Scientist: An arginine juts from a helix in this site on a PaaI family thioesterase, facing an antibody Fv.

The target is: MGAVHVRPEDGVVRVRMVPEVRHSNLREHMHGGALLGFMDMALFAAVRGFGVLTAGPASTIDLSAQFISGAELSEPLEARVELLRETGRMLFLRGLIVQSHGNVASFSGTVRKPPAR

The starting antibody is: VH: EVQLQESGPSLVKPSQTLSLTCSVTGDSITSHYWSWIRKFPGNKLEYMGYISRDGDTDYHPSLKSRISITRDTSKNQHYLQLSSVTTEDTATYYCANQYFDYWGEGTLVTVSA VL: DIVLTQSPATLSVTPGDSVSLSCRASQSVLNFLHWYQQKSHESPRLLIKYADELESGIPSRFSGSGSGTDFTLSINSVETEDFGMYFCQQLFFGPVTFGGGTKLEIK

In silico complex, binder last:
Amino acid sequence: MGAVHVRPEDGVVRVRMVPEVRHSNLREHMHGGALLGFMDMALFAAVRGFGVLTAGPASTIDLSAQFISGAELSEPLEARVELLRETGRMLFLRGLIVQSHGNVASFSGTVRKPPAR
Amino acid sequence: EVQLQESGPSLVKPSQTLSLTCSVTGDSITSHYWSWIRKFPGNKLEYMGYISRDGDTDYHPSLKSRISITRDTSKNQHYLQLSSVTTEDTATYYCANQYFDYWGEGTLVTVSA
Amino acid sequence: DIVLTQSPATLSVTPGDSVSLSCRASQSVLNFLHWYQQKSHESPRLLIKYADELESGIPSRFSGSGSGTDFTLSINSVETEDFGMYFCQQLFFGPVTFGGGTKLEIK
Repeated sequence: MGAVHVRPEDGVVRVRMVPEVRHSNLREHMHGGALLGFMDMALFAAVRGFGVLTAGPASTIDLSAQFISGAELSEPLEARVELLRETGRMLFLRGLIVQSHGNVASFSGTVRKPPAR
Repeated sequence: EVQLQESGPSLVKPSQTLSLTCSVTGDSITSHYWSWIRKFPGNKLEYMGYISRDGDTDYHPSLKSRISITRDTSKNQHYLQLSSVTTEDTATYYCANQYFDYWGEGTLVTVSA
Repeated sequence: DIVLTQSPATLSVTPGDSVSLSCRASQSVLNFLHWYQQKSHESPRLLIKYADELESGIPSRFSGSGSGTDFTLSINSVETEDFGMYFCQQLFFGPVTFGGGTKLEIK
């Protein structure tokens, strides 16, 4: 996994990852499974970037994605994640993955907070 | 500009409940998460827990049986209660926002007989 | 819980020296590490957020670097107002934890 940076700004958390060659497909682009992995990481990182500091691990309930264009291995991926709503048990988020050439993917997800202990 | 100020008794006896108020000006407490942190003698900092903008709480596991964070949105205040205190709860108590860029001035609470 | 180990515990310097303070995490916290300054009888003051981002209003002589487990706060040409305690804080794993601090004092 490449380096990850989080910078909250104007209701958006930015999560950046540098792709590694082991993430590539036969066409020299990041394959869809690796992008889904980044989206899941981005959801969790964004929860922390929004200042939701739960004491235990949270779990992804669902993740829905649209792959828009190929992800280039030569430049960072940036997920721009919004927190749509937080309830006592759930976090609802959406994100857009971009590179310099444009939109790579869009996604949405639901994260469940750990049960009270 | 957001400003926070802790207040409450500076001396508490063992087995009693420590009760503190964080007064917030410059923004509504329903717009942010608010945390409590304490600093022990010897400069050890401990995160205690938070209250969310919707009033949900989450606490450090070691404190969960003794801690309560509540709020009064009409007074723009949130409150820390820590029950069954011992001398080991002597510390300076701070409130802060969710990003830790705004801190209160802190209040020293001494627990002694 | 994630343990943050700061070193050295005390650093004695003359104003004008350049220094580096270390913070090591017991496991990777990505870049979710903040640095604070705390002077006597004051509250903590945020200096660096997310390992390397200078907080607004903090002098440019402060900088941060690192990611994962090894982090550094650097002060280029220490000034007399810089003496005090410095703490690191991780915010990736719950619960949030702080380092034990480094005291920066005049030689």

How should I read the comparisons?

Colleague: Every structure and every verdict on binding here comes from computation, not experiment. That arginine is target R48. Numbering runs sequentially along each chain, not by an antibody scheme. Each variant is built on, and compared with, the incumbent, the best design so far.

Scientist: What does light P95I/V96E do? The proline grazes target A55, and the valine target L53.

Colleague: Predicted affinity is about the same, so the incumbent stays. Light E96 forms a salt bridge with target R48, but light I95 has no stable contact and heavy F100 leaves target L53. Gains and losses may cancel.

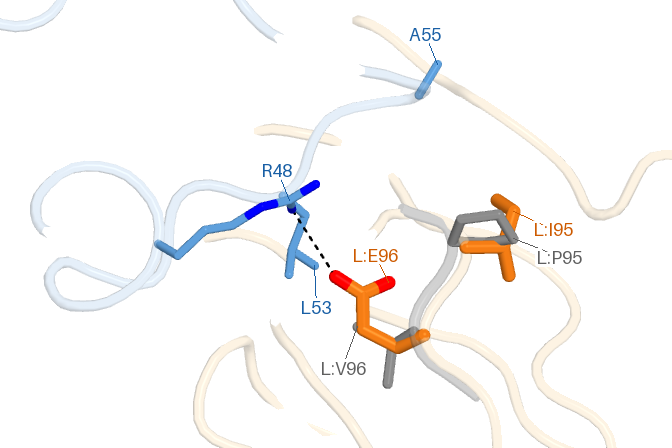
Light P95I/V96E near target R48, L53 and A55, with old side chains gray, new ones orange and target residues blue. Each close-up shows one of several predicted models, with close polar atoms joined by dashes; the discussion ignores those that don't recur across predictions.

Scientist: And heavy Y50R with light N31D? The tyrosine lies against target L53 and T54, and the asparagine hydrogen-bonds to target H5.

Colleague: Predicted affinity is much lower. Heavy R50 keeps target L53 but loses T54, and the new residues bond to the target backbone at G51 and V6, respectively. Burying charges may cost more than those bonds repay.

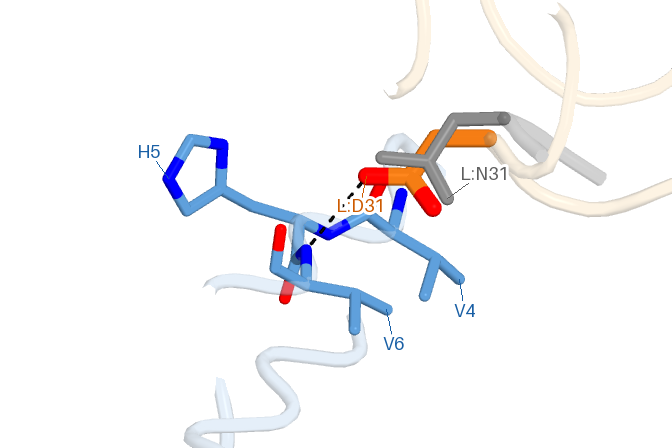
Light N31D beside target V4, H5 and V6.

Scientist: Heavy Q98 bonds to the backbone of target F50 and touches G51. What about Q98Y?

Colleague: That gives much lower predicted affinity, with no reliable pose. The ring may be too bulky for the glutamine's space.

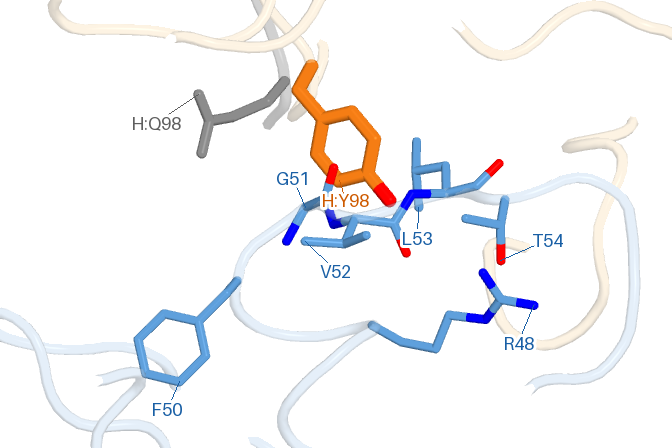
Heavy Q98Y overlaid on the earlier pose, near target F50, G51 and V52.

Scientist: Next door, heavy Y99 rests on target F50 and G51 and bonds to the F50 backbone. How does Y99V fare?

Colleague: Its predicted affinity is lower. Valine makes no lasting contact, probably for lack of reach, and heavy Q98 and F100 also lose interactions.

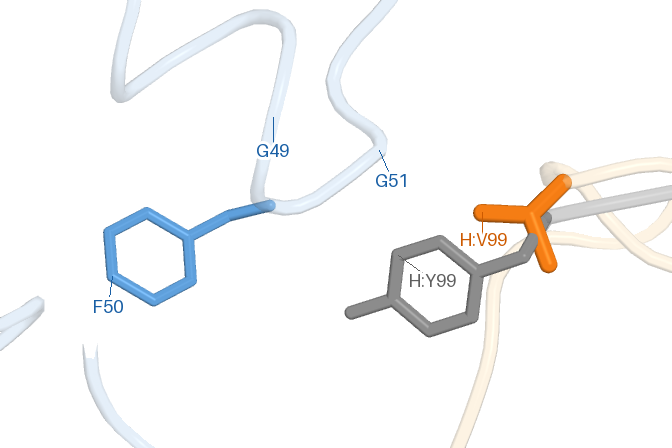
Heavy Y99V beside target G49, F50 and G51.

Scientist: Consider light F32D/F92Y. Light F32 contacts target V6, A45 and R48, while light F92 meets target F44 and bonds through its backbone to R48.

Colleague: Predicted affinity is higher, making this the incumbent. Light D32 only brushes target R48, light Y92 keeps target F44, and heavy Y99 gains a bond to the target G51 backbone. A negative charge near the arginine may help, but the contacts don't clearly explain the gain.

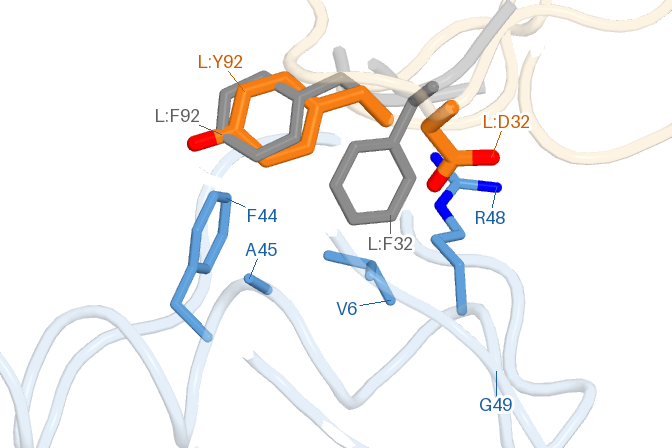
Light F32D/F92Y among target V6, F44, A45 and R48.

Scientist: What of heavy R53T with light L30V/P95I? The arginine pairs with target E86 and bonds to the F50 backbone. The leucine touches target V4, and the proline skims target A55 and R117.

Colleague: Together they lower predicted affinity. Heavy T53 hardly reaches target E86, light V30 loses contact, and light I95 only grazes the target. Light D52 also parts from target R7. The lost salt bridges are plausible causes, though no substitution is isolated.

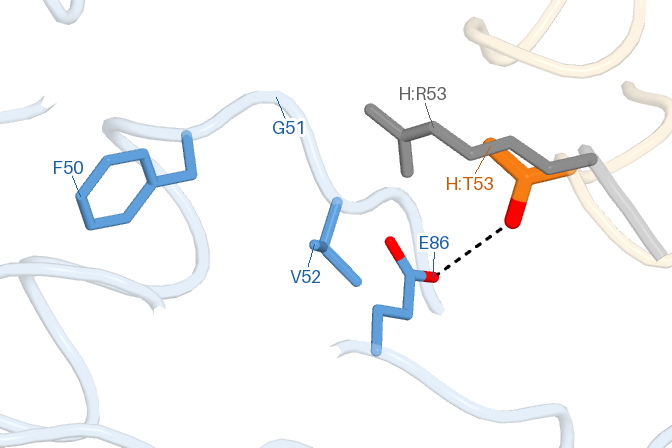
Heavy R53T near target F50, G51, V52 and E86.

Scientist: Heavy Y33 sits on target V52 and L53 and hydrogen-bonds to E86 and K113. Heavy Y50 covers target L53 and T54, bonding to the L53 backbone. What happens with Y33F/Y50L?

Colleague: Predicted affinity is far lower, and the pose is uncertain. Both hydroxyls disappear, which suggests that hydrophobic bulk alone is insufficient at one or both positions.

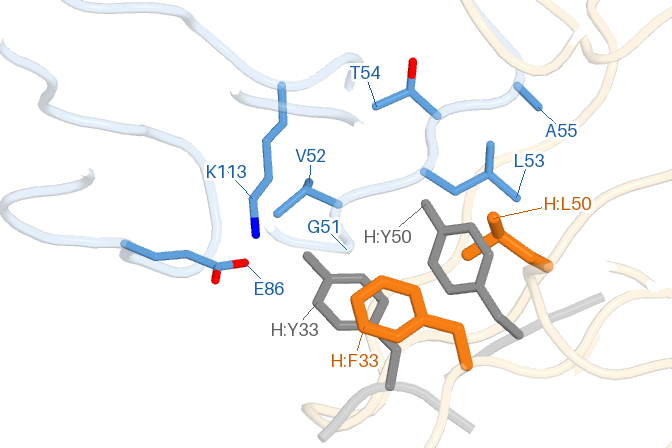
Heavy Y33F/Y50L with target V52, L53, T54, E86 and K113.

Scientist: And heavy Y33D/R53P, where both old residues engage target E86?

Colleague: Much lower predicted affinity again, without a dependable pose. Aspartate could repel that glutamate, while proline removes its charged partner and may distort the loop.

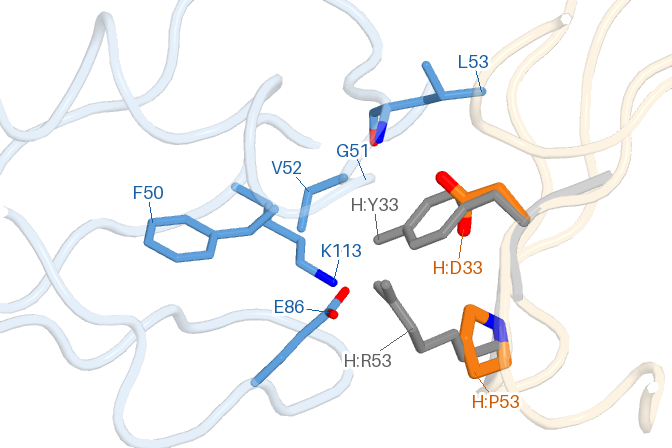
Heavy Y33D/R53P overlaid on the earlier pose, near target F50, V52, E86 and K113.

Scientist: How about heavy D58E with light F93H? The aspartate touches target A55 and bonds to the R117 backbone, and the phenylalanine meets target F44 and P57.

Colleague: Predicted affinity is essentially unchanged, and the incumbent stands. Heavy E58 bonds to the target A116 backbone instead, light H93 has no persistent contact, and heavy F100 regains target L53. It looks like an even trade.

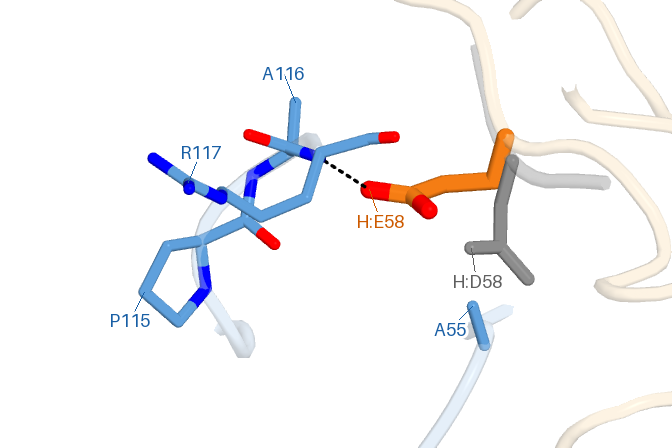
Heavy D58E beside target A55, P115, A116 and R117.

Scientist: Take heavy Y33H with light P95S. That tyrosine bonds to target E86 and K113, whereas the proline just brushes target A55 and R117.

Colleague: The pair has far lower predicted affinity and cannot be placed confidently. Histidine may not reach the tyrosine's partners. Every variant replacing heavy Y33 fares badly, though each carries another substitution.

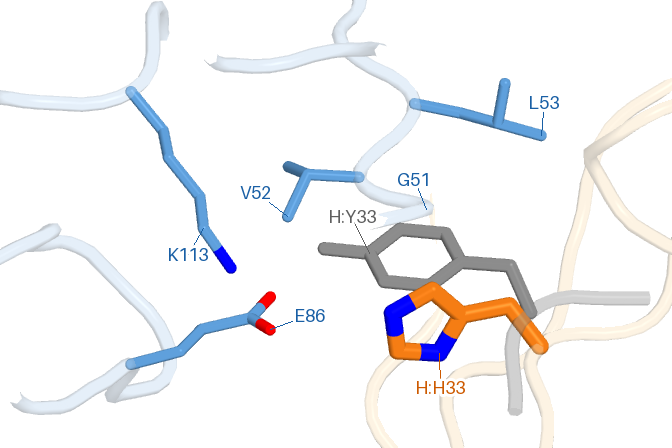
Heavy Y33H overlaid on the earlier pose, near target V52, L53, E86 and K113.

Scientist: Light L91 bonds through its backbone to target R48. What does L91I do?

Colleague: Predicted affinity comes out much lower. Light I91 loses contact, and light L30 and N31 lose interactions along target V4 to V6, despite new salt bridges elsewhere. Branching closer to the backbone may shift how the light chain sits.

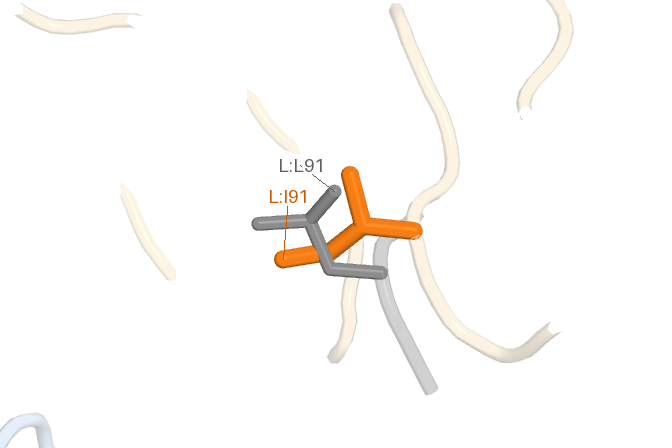
Light L91I, with no target residue close enough to draw.

Scientist: And light D32Q/G94F? Both old residues lightly touch target R48, and the glycine also skims target T54 and G56.

Colleague: Here predicted affinity is lower. Light Q32 reaches target V6 and the A45 backbone, and light F94 meets target A55. However, heavy R53, D58 and Y99 lose bonds to the target backbone, and heavy K64 nears the like-charged target R117. The added bulk may displace the heavy chain.

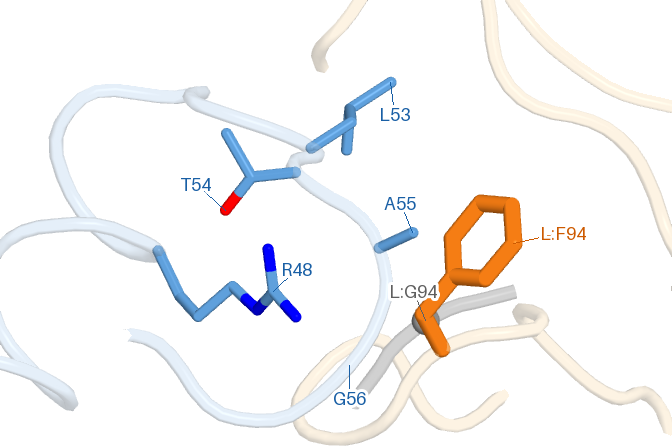
Light G94F near target R48, T54, A55 and G56.

Scientist: What about light Y50N/L91F? The tyrosine lies over target V6 and P8, and the leucine has that backbone bond to target R48.

Colleague: Predicted affinity is far lower, with no trustworthy pose. Asparagine offers less packing surface, and phenylalanine may crowd its loop. Either could be responsible.

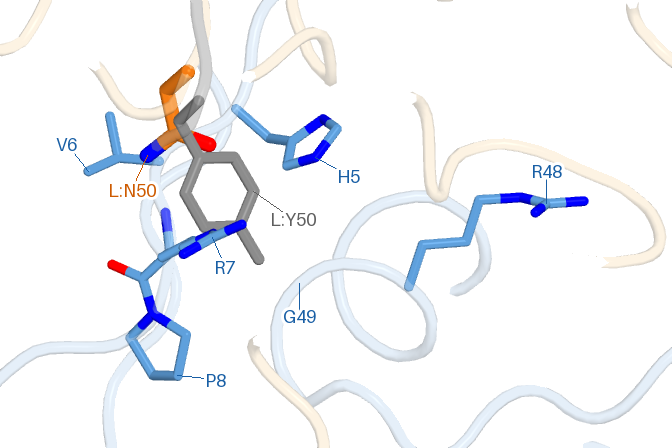
Light Y50N beside target H5, V6, R7 and P8.

Scientist: Suppose heavy Y99H comes with light D32L/Y92F. Heavy Y99 contacts target F50 and G51, light D32 grazes target R48, and light Y92 rests on target F44.

Colleague: With higher predicted affinity, this becomes the incumbent. Light L32 nestles against target V6 and R48, and the restored light F92 keeps target F44 and recovers its backbone bond to R48. Heavy H99 makes only glancing contact. Leucine may suit the valine and the arginine's nonpolar stem, but the credit can't be divided.

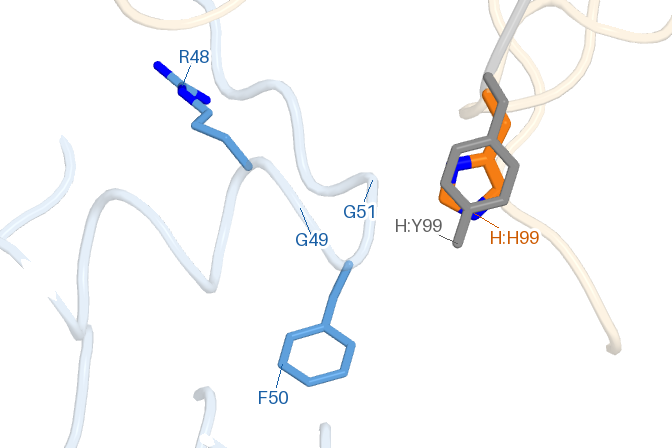
Heavy Y99H near target R48, G49, F50 and G51.

Scientist: Heavy D54 hydrogen-bonds to the backbone of target G88. What follows from D54F?

Colleague: Predicted affinity is higher, and the substitution is carried forward. The ring spreads over target E86, T87 and G88, while heavy D56 gains a salt bridge to target K113 and the light G94 backbone bonds to target R48. Broader packing probably helps, as may removing a negative charge beside the glutamate.

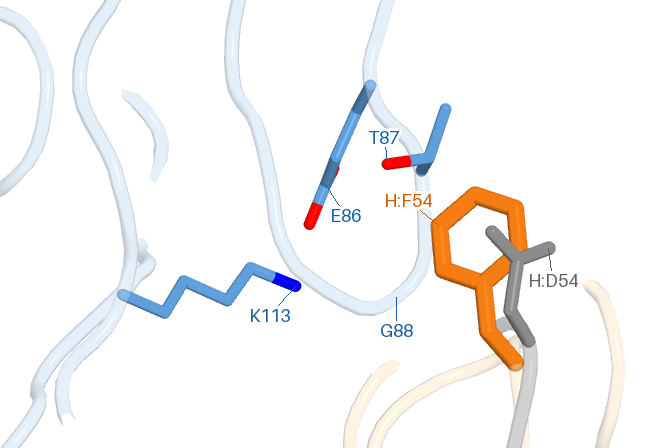
Heavy D54F with target E86, T87, G88 and K113.

Scientist: And heavy R53Y with light F92V? The arginine forms a salt bridge with target E86, and the phenylalanine contacts target M41, F44 and R48.

Colleague: This variant's predicted affinity is lower. Heavy Y53 touches target E86 without pairing charges, light V92 keeps target F44 and R48 but loses M41, and heavy Q98 loses its bond to target F50. Both charge and packing may matter.

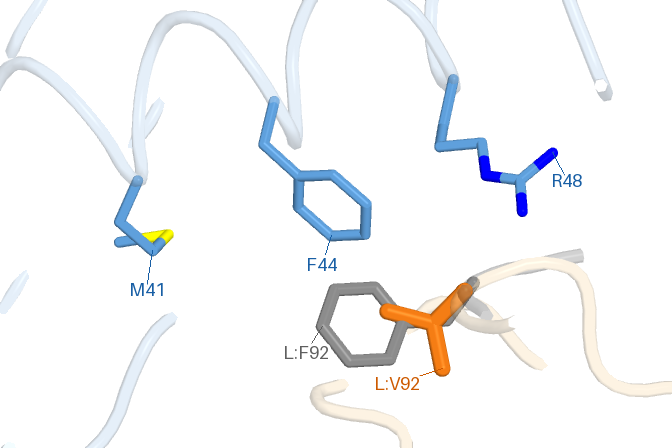
Light F92V beside target M41, F44 and R48.

Scientist: Which design is best overall?

Colleague: The one carrying heavy D54F/Y99H and light F32L relative to the start. Its predicted affinity is much higher than the starting antibody's, and its interface is modelled with confidence.

Its sequence is: VH: EVQLQESGPSLVKPSQTLSLTCSVTGDSITSHYWSWIRKFPGNKLEYMGYISRFGDTDYHPSLKSRISITRDTSKNQHYLQLSSVTTEDTATYYCANQHFDYWGEGTLVTVSA VL: DIVLTQSPATLSVTPGDSVSLSCRASQSVLNLLHWYQQKSHESPRLLIKYADELESGIPSRFSGSGSGTDFTLSINSVETEDFGMYFCQQLFFGPVTFGGGTKLEIK

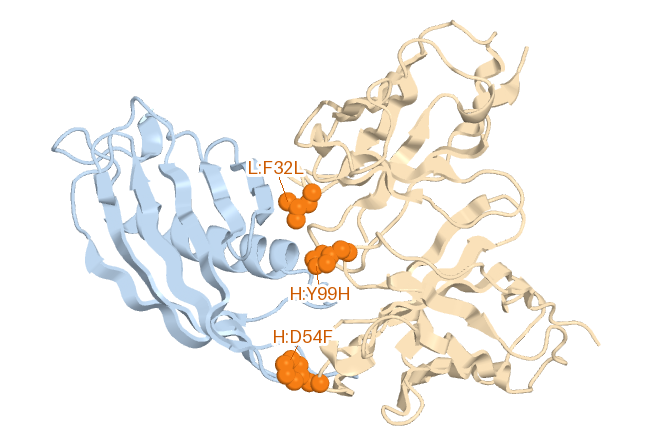
The final complex, with the target pale blue, the binder pale orange and side chains that differ from the start as orange spheres.

Scientist: So what does this target want from a binder?

Colleague: Around target E86 and K113, the predictions favor a hydrogen-bonding tyrosine at heavy 33, a positive arginine at heavy 53 and a phenylalanine at heavy 54, though only the last is tested alone. Along target F50 to T54, they favor tyrosine at heavy 50, a slim glutamine at heavy 98 and a ring rather than valine at heavy 99.

Target R48 is held by the backbone of light L91, F92 and G94, with light L32 alongside and the light F92 ring against target M41 and F44. Light N31 and Y50 line the target strand from H5 to P8, where the acidic light D52 and E53 pair with target R7.

The predictions argue against a bulky ring at heavy 98, isoleucine at light 91 and stripping away the partners of target E86. A new salt bridge or hydrogen bond is no guarantee of higher predicted affinity when existing contacts are lost along with it.